# Substitutions in a minibinder against YjaB

The target is YjaB, a putative N-acetyltransferase from bacteria. The sequence used here may cover just one domain of the protein.

Target sequence: MPSARADIVIRPARVEELANLSALCLRSKALWGYDDSFIEACRAELTLTAADLAATHVRVAVADGVPVGFVQIAGKSMEKLFVEPSRIGNGVGRALFDAALALARAAGMTELVIEADPYAVDFYERMGARHAGNVPSGSIPGRFLPRLVVSVGRGS

The site centers on a short, alanine-rich helical stretch containing Ala50, Ala51, Leu53, Ala54 and Ala55. Thr56, His57 and Arg59 follow it, and the segment from Pro12 to Glu16 lies alongside.

The binder is a helical protein of 88 residues. Its starting sequence is: SKEEKLEEYLKRLDRALKRIFKKQGDNENDEENRKELLKMARKQLEDVRDGRYEGLRKQAKEMRKLFGSKKAFEEFAAVLAEIVYEIE

All structures and effects on binding described here come from computation, not experiment. Each variant is built on the best design so far, the incumbent, and compared with it. Substitutions are always in the binder.

## Glutamate 74 to aspartate

Glu74, in the binder's fourth helix, hydrogen-bonds to the backbone of target Ala50. With aspartate there, the variant ranks lower and is set aside. Asp74 only grazes Ala50. It keeps the charge but is one methylene shorter, probably too short to make the bond.

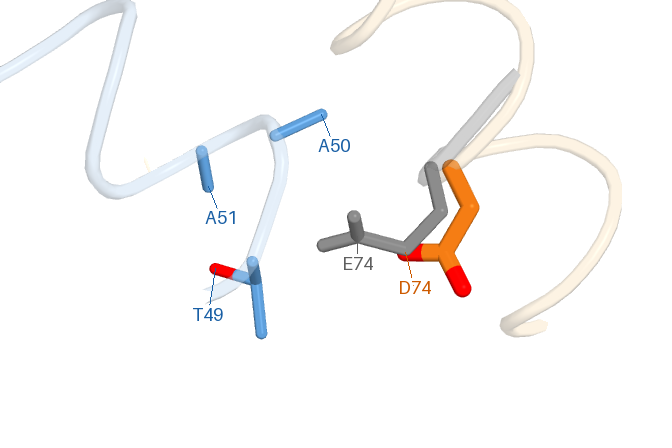
Glutamate 74 to aspartate beside target Thr49, Ala50 and Ala51, with the old side chain gray, the new one orange and target residues blue. Throughout, dashed lines are the polar contacts of just the one model drawn; a bond that most other predictions lack is treated as absent in the text.

## Leucine 56 to alanine and arginine 57 to alanine

In the binder's third helix, Leu56 rests on target Ala55, and Arg57 forms salt bridges with target Asp52 and Glu79. The double variant is predicted to bind far worse.

Binder Ala56 still meets target Ala55, but binder Ala57 hardly reaches it, and the salt bridges are gone. Binder Val84 also loses contact with target Ala54. Trimming both side chains may loosen the wider interface, though their shares of the loss cannot be separated.

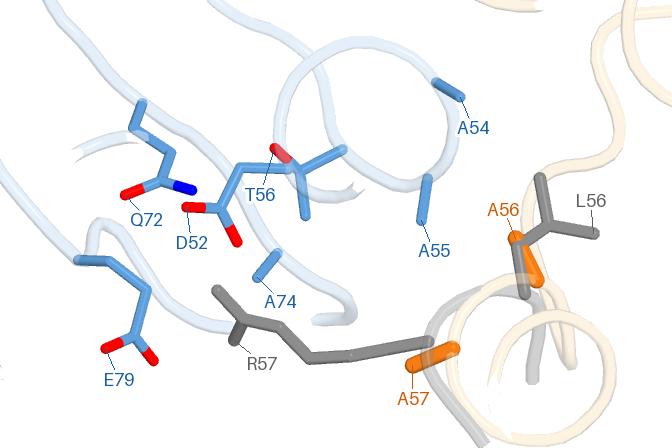
Leucine 56 to alanine and arginine 57 to alanine, with target residues including Asp52, Ala55 and Glu79.

## Glutamine 44 to methionine and glutamate 88 to tryptophan

Gln44, in the second helix, hydrogen-bonds to the backbone of target Ala54. Glu88, at the binder's C-terminus, forms a salt bridge with target Arg59. This variant ranks far lower and yields no reliable model of the complex. Tryptophan may be a bulky, poor partner for the arginine, but methionine could also contribute.

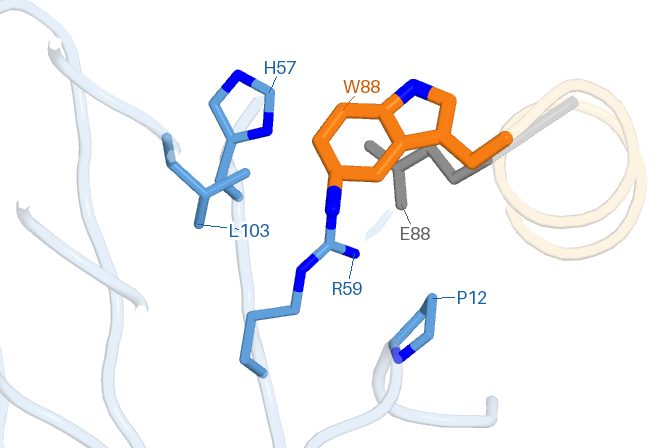
Glutamate 88 to tryptophan, with target Pro12, His57, Arg59 and Leu103.

## Phenylalanine 73 to histidine and alanine 77 to glutamate

Both positions are in the fourth helix, where Phe73 packs against target Ala51, and Ala77 against target Ala50 and Ala51. The result is a much poorer predicted binder, with no dependable placement on the target. Both new residues are more polar, and the target's methyl groups offer them no hydrogen bonds, so either could be responsible.

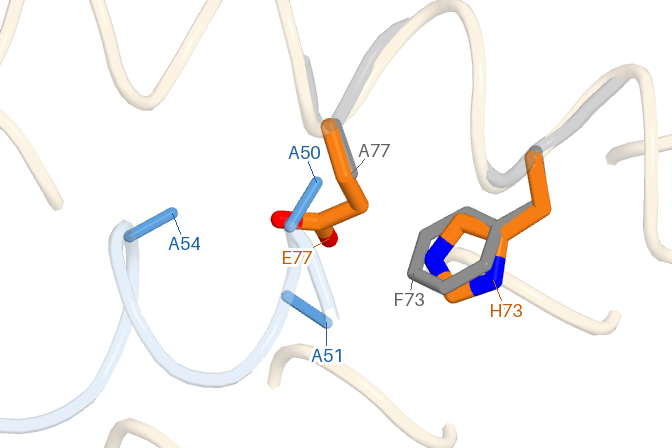
Phenylalanine 73 to histidine and alanine 77 to glutamate, overlaid on the earlier design's pose near target Ala50, Ala51 and Ala54.

## Arginine 57 to glutamine

Binder Arg57 pairs with the acidic target residues Asp52 and Glu79. The glutamine variant is predicted to bind better and becomes the incumbent.

Gln57 gives up the salt bridges and lies against target Thr56. Charged groups must shed water to pair, so salt bridges can contribute less than they appear to. A shorter, neutral side chain may settle here at lower cost.

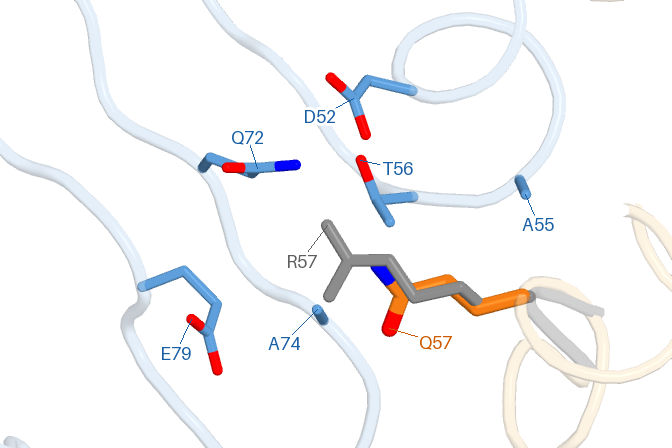
Arginine 57 to glutamine, with target residues including Asp52, Thr56 and Glu79.

## Glutamate 74 to alanine

Glu74 supplies the binder's hydrogen bond to the backbone of target Ala50. Alanine ranks far lower, and the complex can no longer be modelled with confidence. Together with the aspartate result, this suggests that the position needs both a hydrogen-bond acceptor and the reach to deliver it.

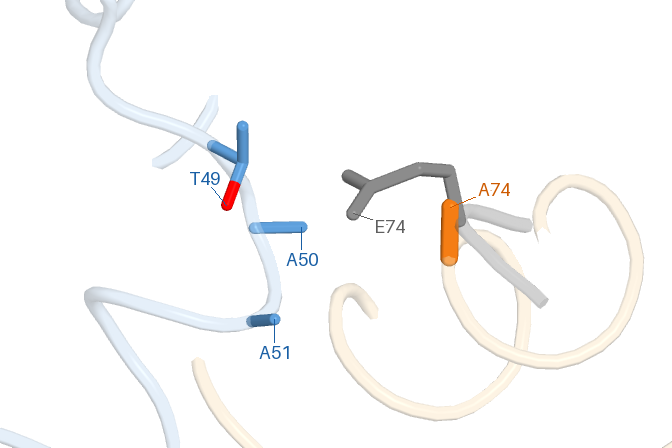
Glutamate 74 to alanine, with target Thr49, Ala50 and Ala51.

## Glutamate 75 to aspartate

Glu75, in the fourth helix, makes no lasting contact with the target. Predicted binding is essentially unchanged, and the incumbent stays. Asp75 makes no steady contact either, which probably explains why the shortening that matters one position earlier is tolerated here.

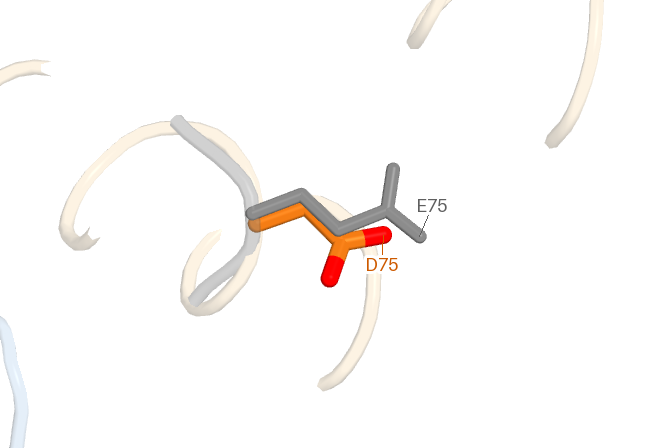
Glutamate 75 to aspartate, with no target residue near enough to draw.

## Alanine 81 to tyrosine and glutamate 88 to threonine

Ala81, in the fourth helix, sits against target Leu53 and Ala54, while binder Glu88 pairs with target Arg59. Predicted binding is far worse, and the variant's placement is uncertain. A tyrosine ring may not fit where a methyl group sat, and threonine may fall short of the arginine. Neither effect is isolated.

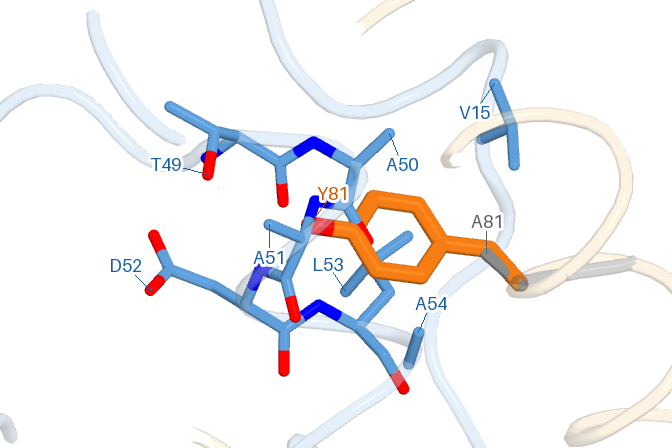
Alanine 81 to tyrosine, overlaid on the earlier design's pose near target residues including Val15, Leu53 and Ala54.

## Glutamine 44 to phenylalanine and glutamate 88 to glutamine

Binder Gln44 bonds to the backbone of target Ala54, and binder Glu88 makes its salt bridge with target Arg59. This pair gives a better predicted binder. Both substitutions join Gln57 in the new incumbent.

Phe44 trades the hydrogen bond for packing against target Ala54 and Ala55, whose methyl groups suit a nonpolar ring. Gln88 has glutamate's length and still engages Arg59, now through a hydrogen bond. The gain belongs to the pair, since neither substitution is tested alone.

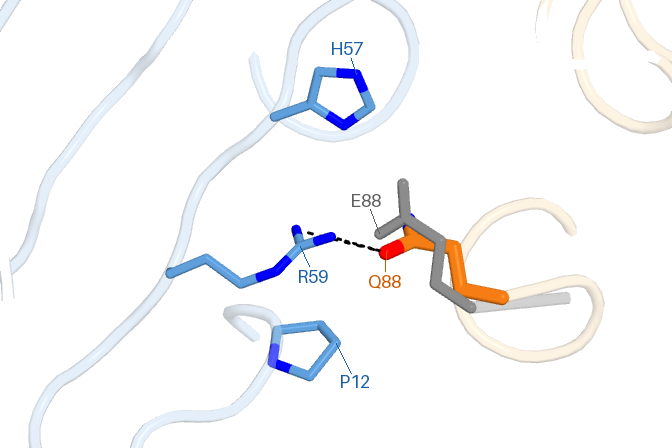
Glutamate 88 to glutamine, with target Pro12, His57 and Arg59.

## Lysine 70 to glutamate

Lys70, in the fourth helix, has no steady partner on the target. The variant ranks about level with the incumbent and is not carried forward. Glu70 also lacks a partner, so the reversed charge probably faces solvent.

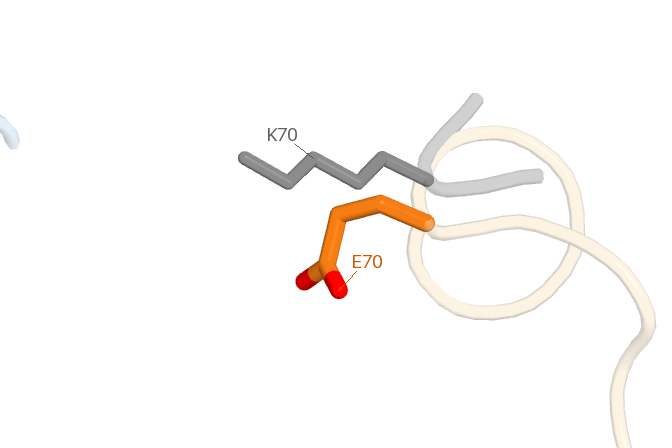
Lysine 70 to glutamate, with no target residue within drawing range.

## Phenylalanine 73 to tyrosine and alanine 77 to valine

Binder Phe73 covers target Ala51, and binder Ala77 meets target Ala50 and Ala51. The variant is predicted to bind much worse, with no trustworthy pose. The additions are small, a hydroxyl at one position and two methyl groups at the other. The helices may pack too closely for one or both, and valine is also less favorable in a helix than alanine.

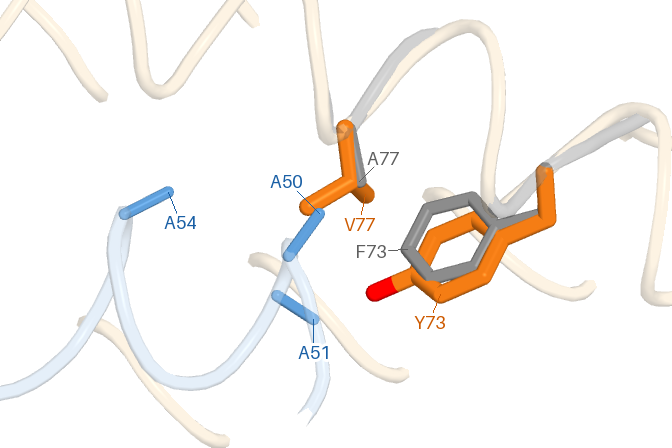
Phenylalanine 73 to tyrosine and alanine 77 to valine, overlaid on the earlier design's pose near target Ala50, Ala51 and Ala54.

## Phenylalanine 73 to isoleucine and glutamine 88 to glycine

Binder Phe73 lies on target Ala51, and binder Gln88 hydrogen-bonds to target Arg59. This combination ranks far below the incumbent and gives no reliable complex. Isoleucine is nonpolar but lacks the flat ring, and glycine has no side chain to offer the arginine. Either loss could account for the result.

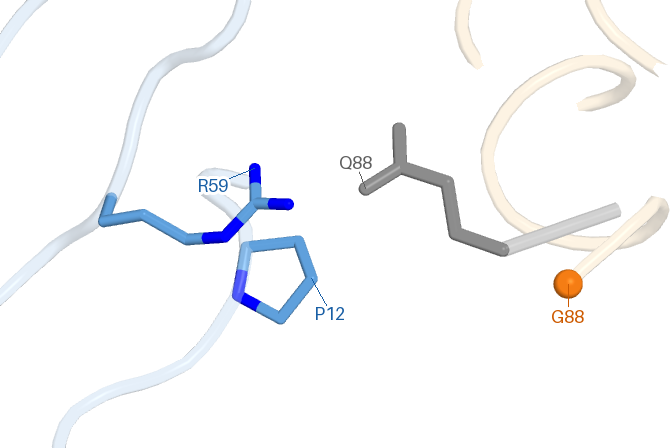
Glutamine 88 to glycine, overlaid on the earlier design's pose near target Pro12 and Arg59.

## Glutamine 57 to lysine

Binder Gln57 rests against target Thr56. Lysine makes a far poorer predicted binder. Lys57 still touches Thr56, so the contacts alone do not explain the drop. It restores a positive charge without arginine's salt bridges, and an unpaired charge may be costly this close to the target.

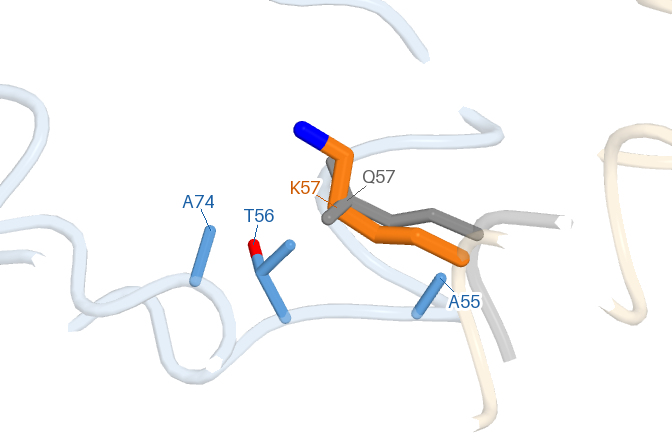
Glutamine 57 to lysine, with target Ala55, Thr56 and Ala74.

## Lysine 71 to glutamate

Lys71, in the fourth helix, makes no persistent target contact. The ranking barely moves, and the incumbent is retained. Glu71 likewise stays clear of the target, which likely makes its charge unimportant to the interface.

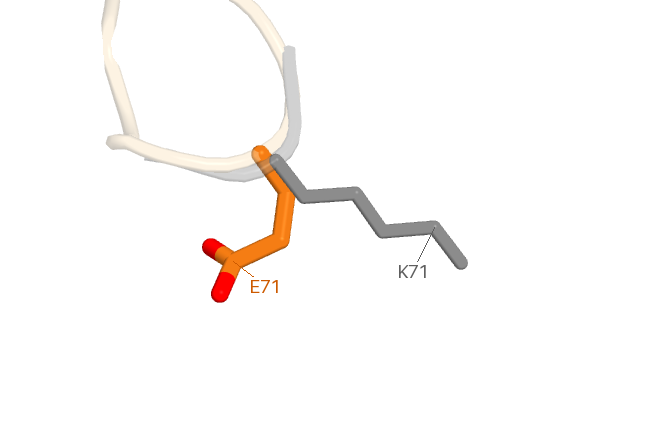
Lysine 71 to glutamate, with no target residue close enough to show.

## Leucine 80 to methionine

Leu80, in the fourth helix, packs against target Ala54. With methionine, the design is predicted to bind far worse. Met80 only brushes Ala54, and binder Tyr85 loses its contact with target Ala13. Leucine's branched shape may hold the helix in a position that the more flexible methionine cannot maintain.

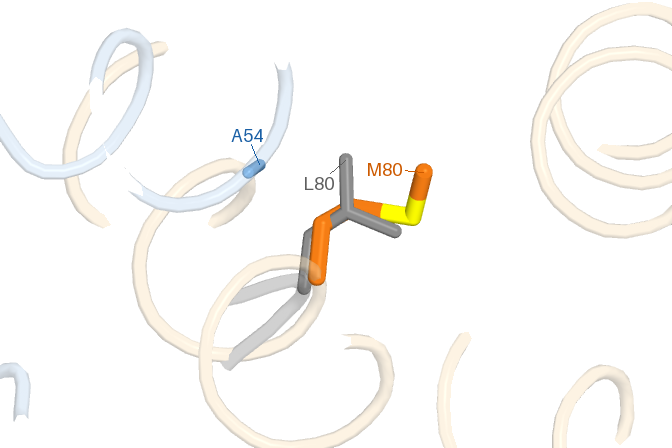
Leucine 80 to methionine, beside target Ala54.

## Leucine 56 to glycine

Binder Leu56 contacts target Ala55. The glycine variant ranks much lower and has no well-defined pose. Glycine removes the nonpolar side chain and tends to destabilize helices, so both packing and the binder's fold may suffer. The earlier double alanine variant is consistent with a need for bulk here.

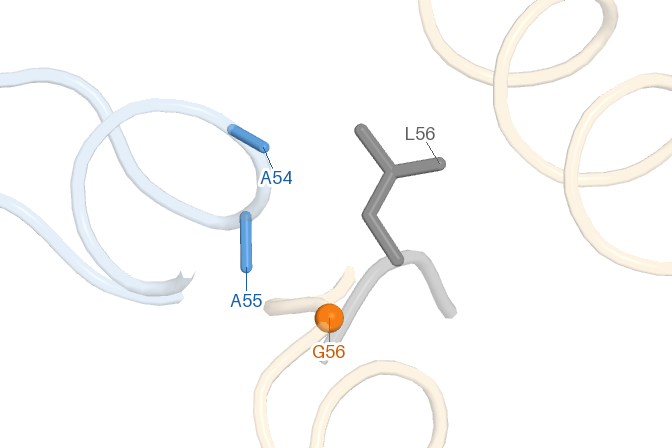
Leucine 56 to glycine, with target Ala54 and Ala55.

## Tyrosine 53 to serine and alanine 77 to tryptophan

Tyr53, in the third helix, spans target Ala55, Thr56 and His57, while binder Ala77 faces target Ala50 and Ala51. The variant is a far poorer predicted binder, and its position on the target is unresolved. Serine removes a broad packing surface, and tryptophan probably crowds a tight junction. Their effects cannot be told apart.

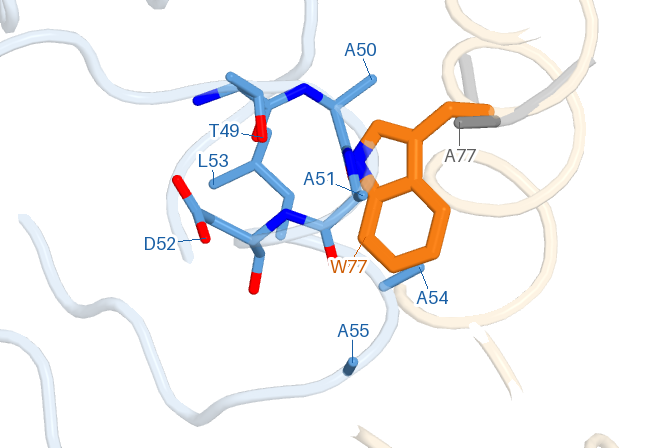
Alanine 77 to tryptophan, overlaid on the earlier design's pose near target residues including Ala50, Ala51 and Ala54.

## The resulting design

The best design carries glutamine 44 to phenylalanine, arginine 57 to glutamine and glutamate 88 to glutamine. It is predicted to bind far better than the starting design, and its interface is modelled with confidence.

Final sequence: SKEEKLEEYLKRLDRALKRIFKKQGDNENDEENRKELLKMARKFLEDVRDGRYEGLQKQAKEMRKLFGSKKAFEEFAAVLAEIVYEIQ

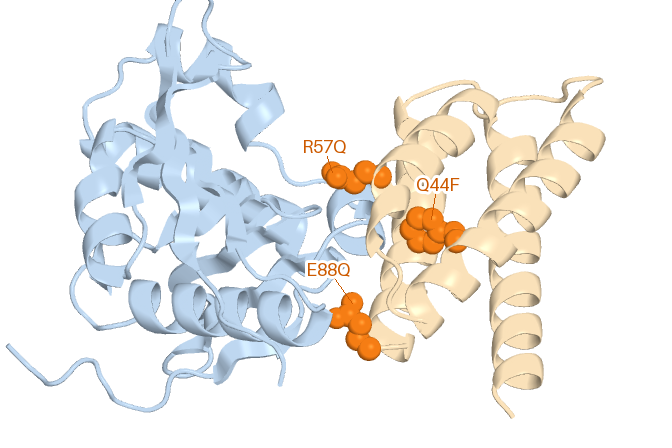
The whole final complex, with the target pale blue, the binder pale orange and side chains that differ from the start as orange spheres.

## What the predictions favor on this target

The predictions favor close nonpolar packing over the target's alanine-rich helix. Binder Phe44, Leu56, Leu80 and Val84 cover target Ala54 and Ala55, with binder Tyr53 extending the cover to target Thr56 and His57. Binder Phe73 covers target Ala51, and binder Ala77 and Ala81 appear to need small side chains to let the helices approach. The evidence for positions 44, 53, 73, 77 and 81 comes only from paired substitutions, and Val84 is untested.

Among the binder's polar positions, the predictions favor glutamate at 74, long enough to reach the backbone of target Ala50, and neutral glutamine at 57. Position 88 appears to suit a polar side chain that reaches target Arg59, with no need for a charge. Binder Tyr85 packs along target Pro12 to Arg14 and hydrogen-bonds to Arg14, while binder Glu82 sits near the like charge of target Glu16. Neither position is varied.

The substitutions tried at binder positions 70, 71 and 75 make little predicted difference. The predictions argue against shortening Glu74, stripping Leu56, swapping Leu80 for methionine or placing a positive charge at 57. More tentatively, they disfavor replacing the rings at 53 and 73 or adding bulk at 77 and 81.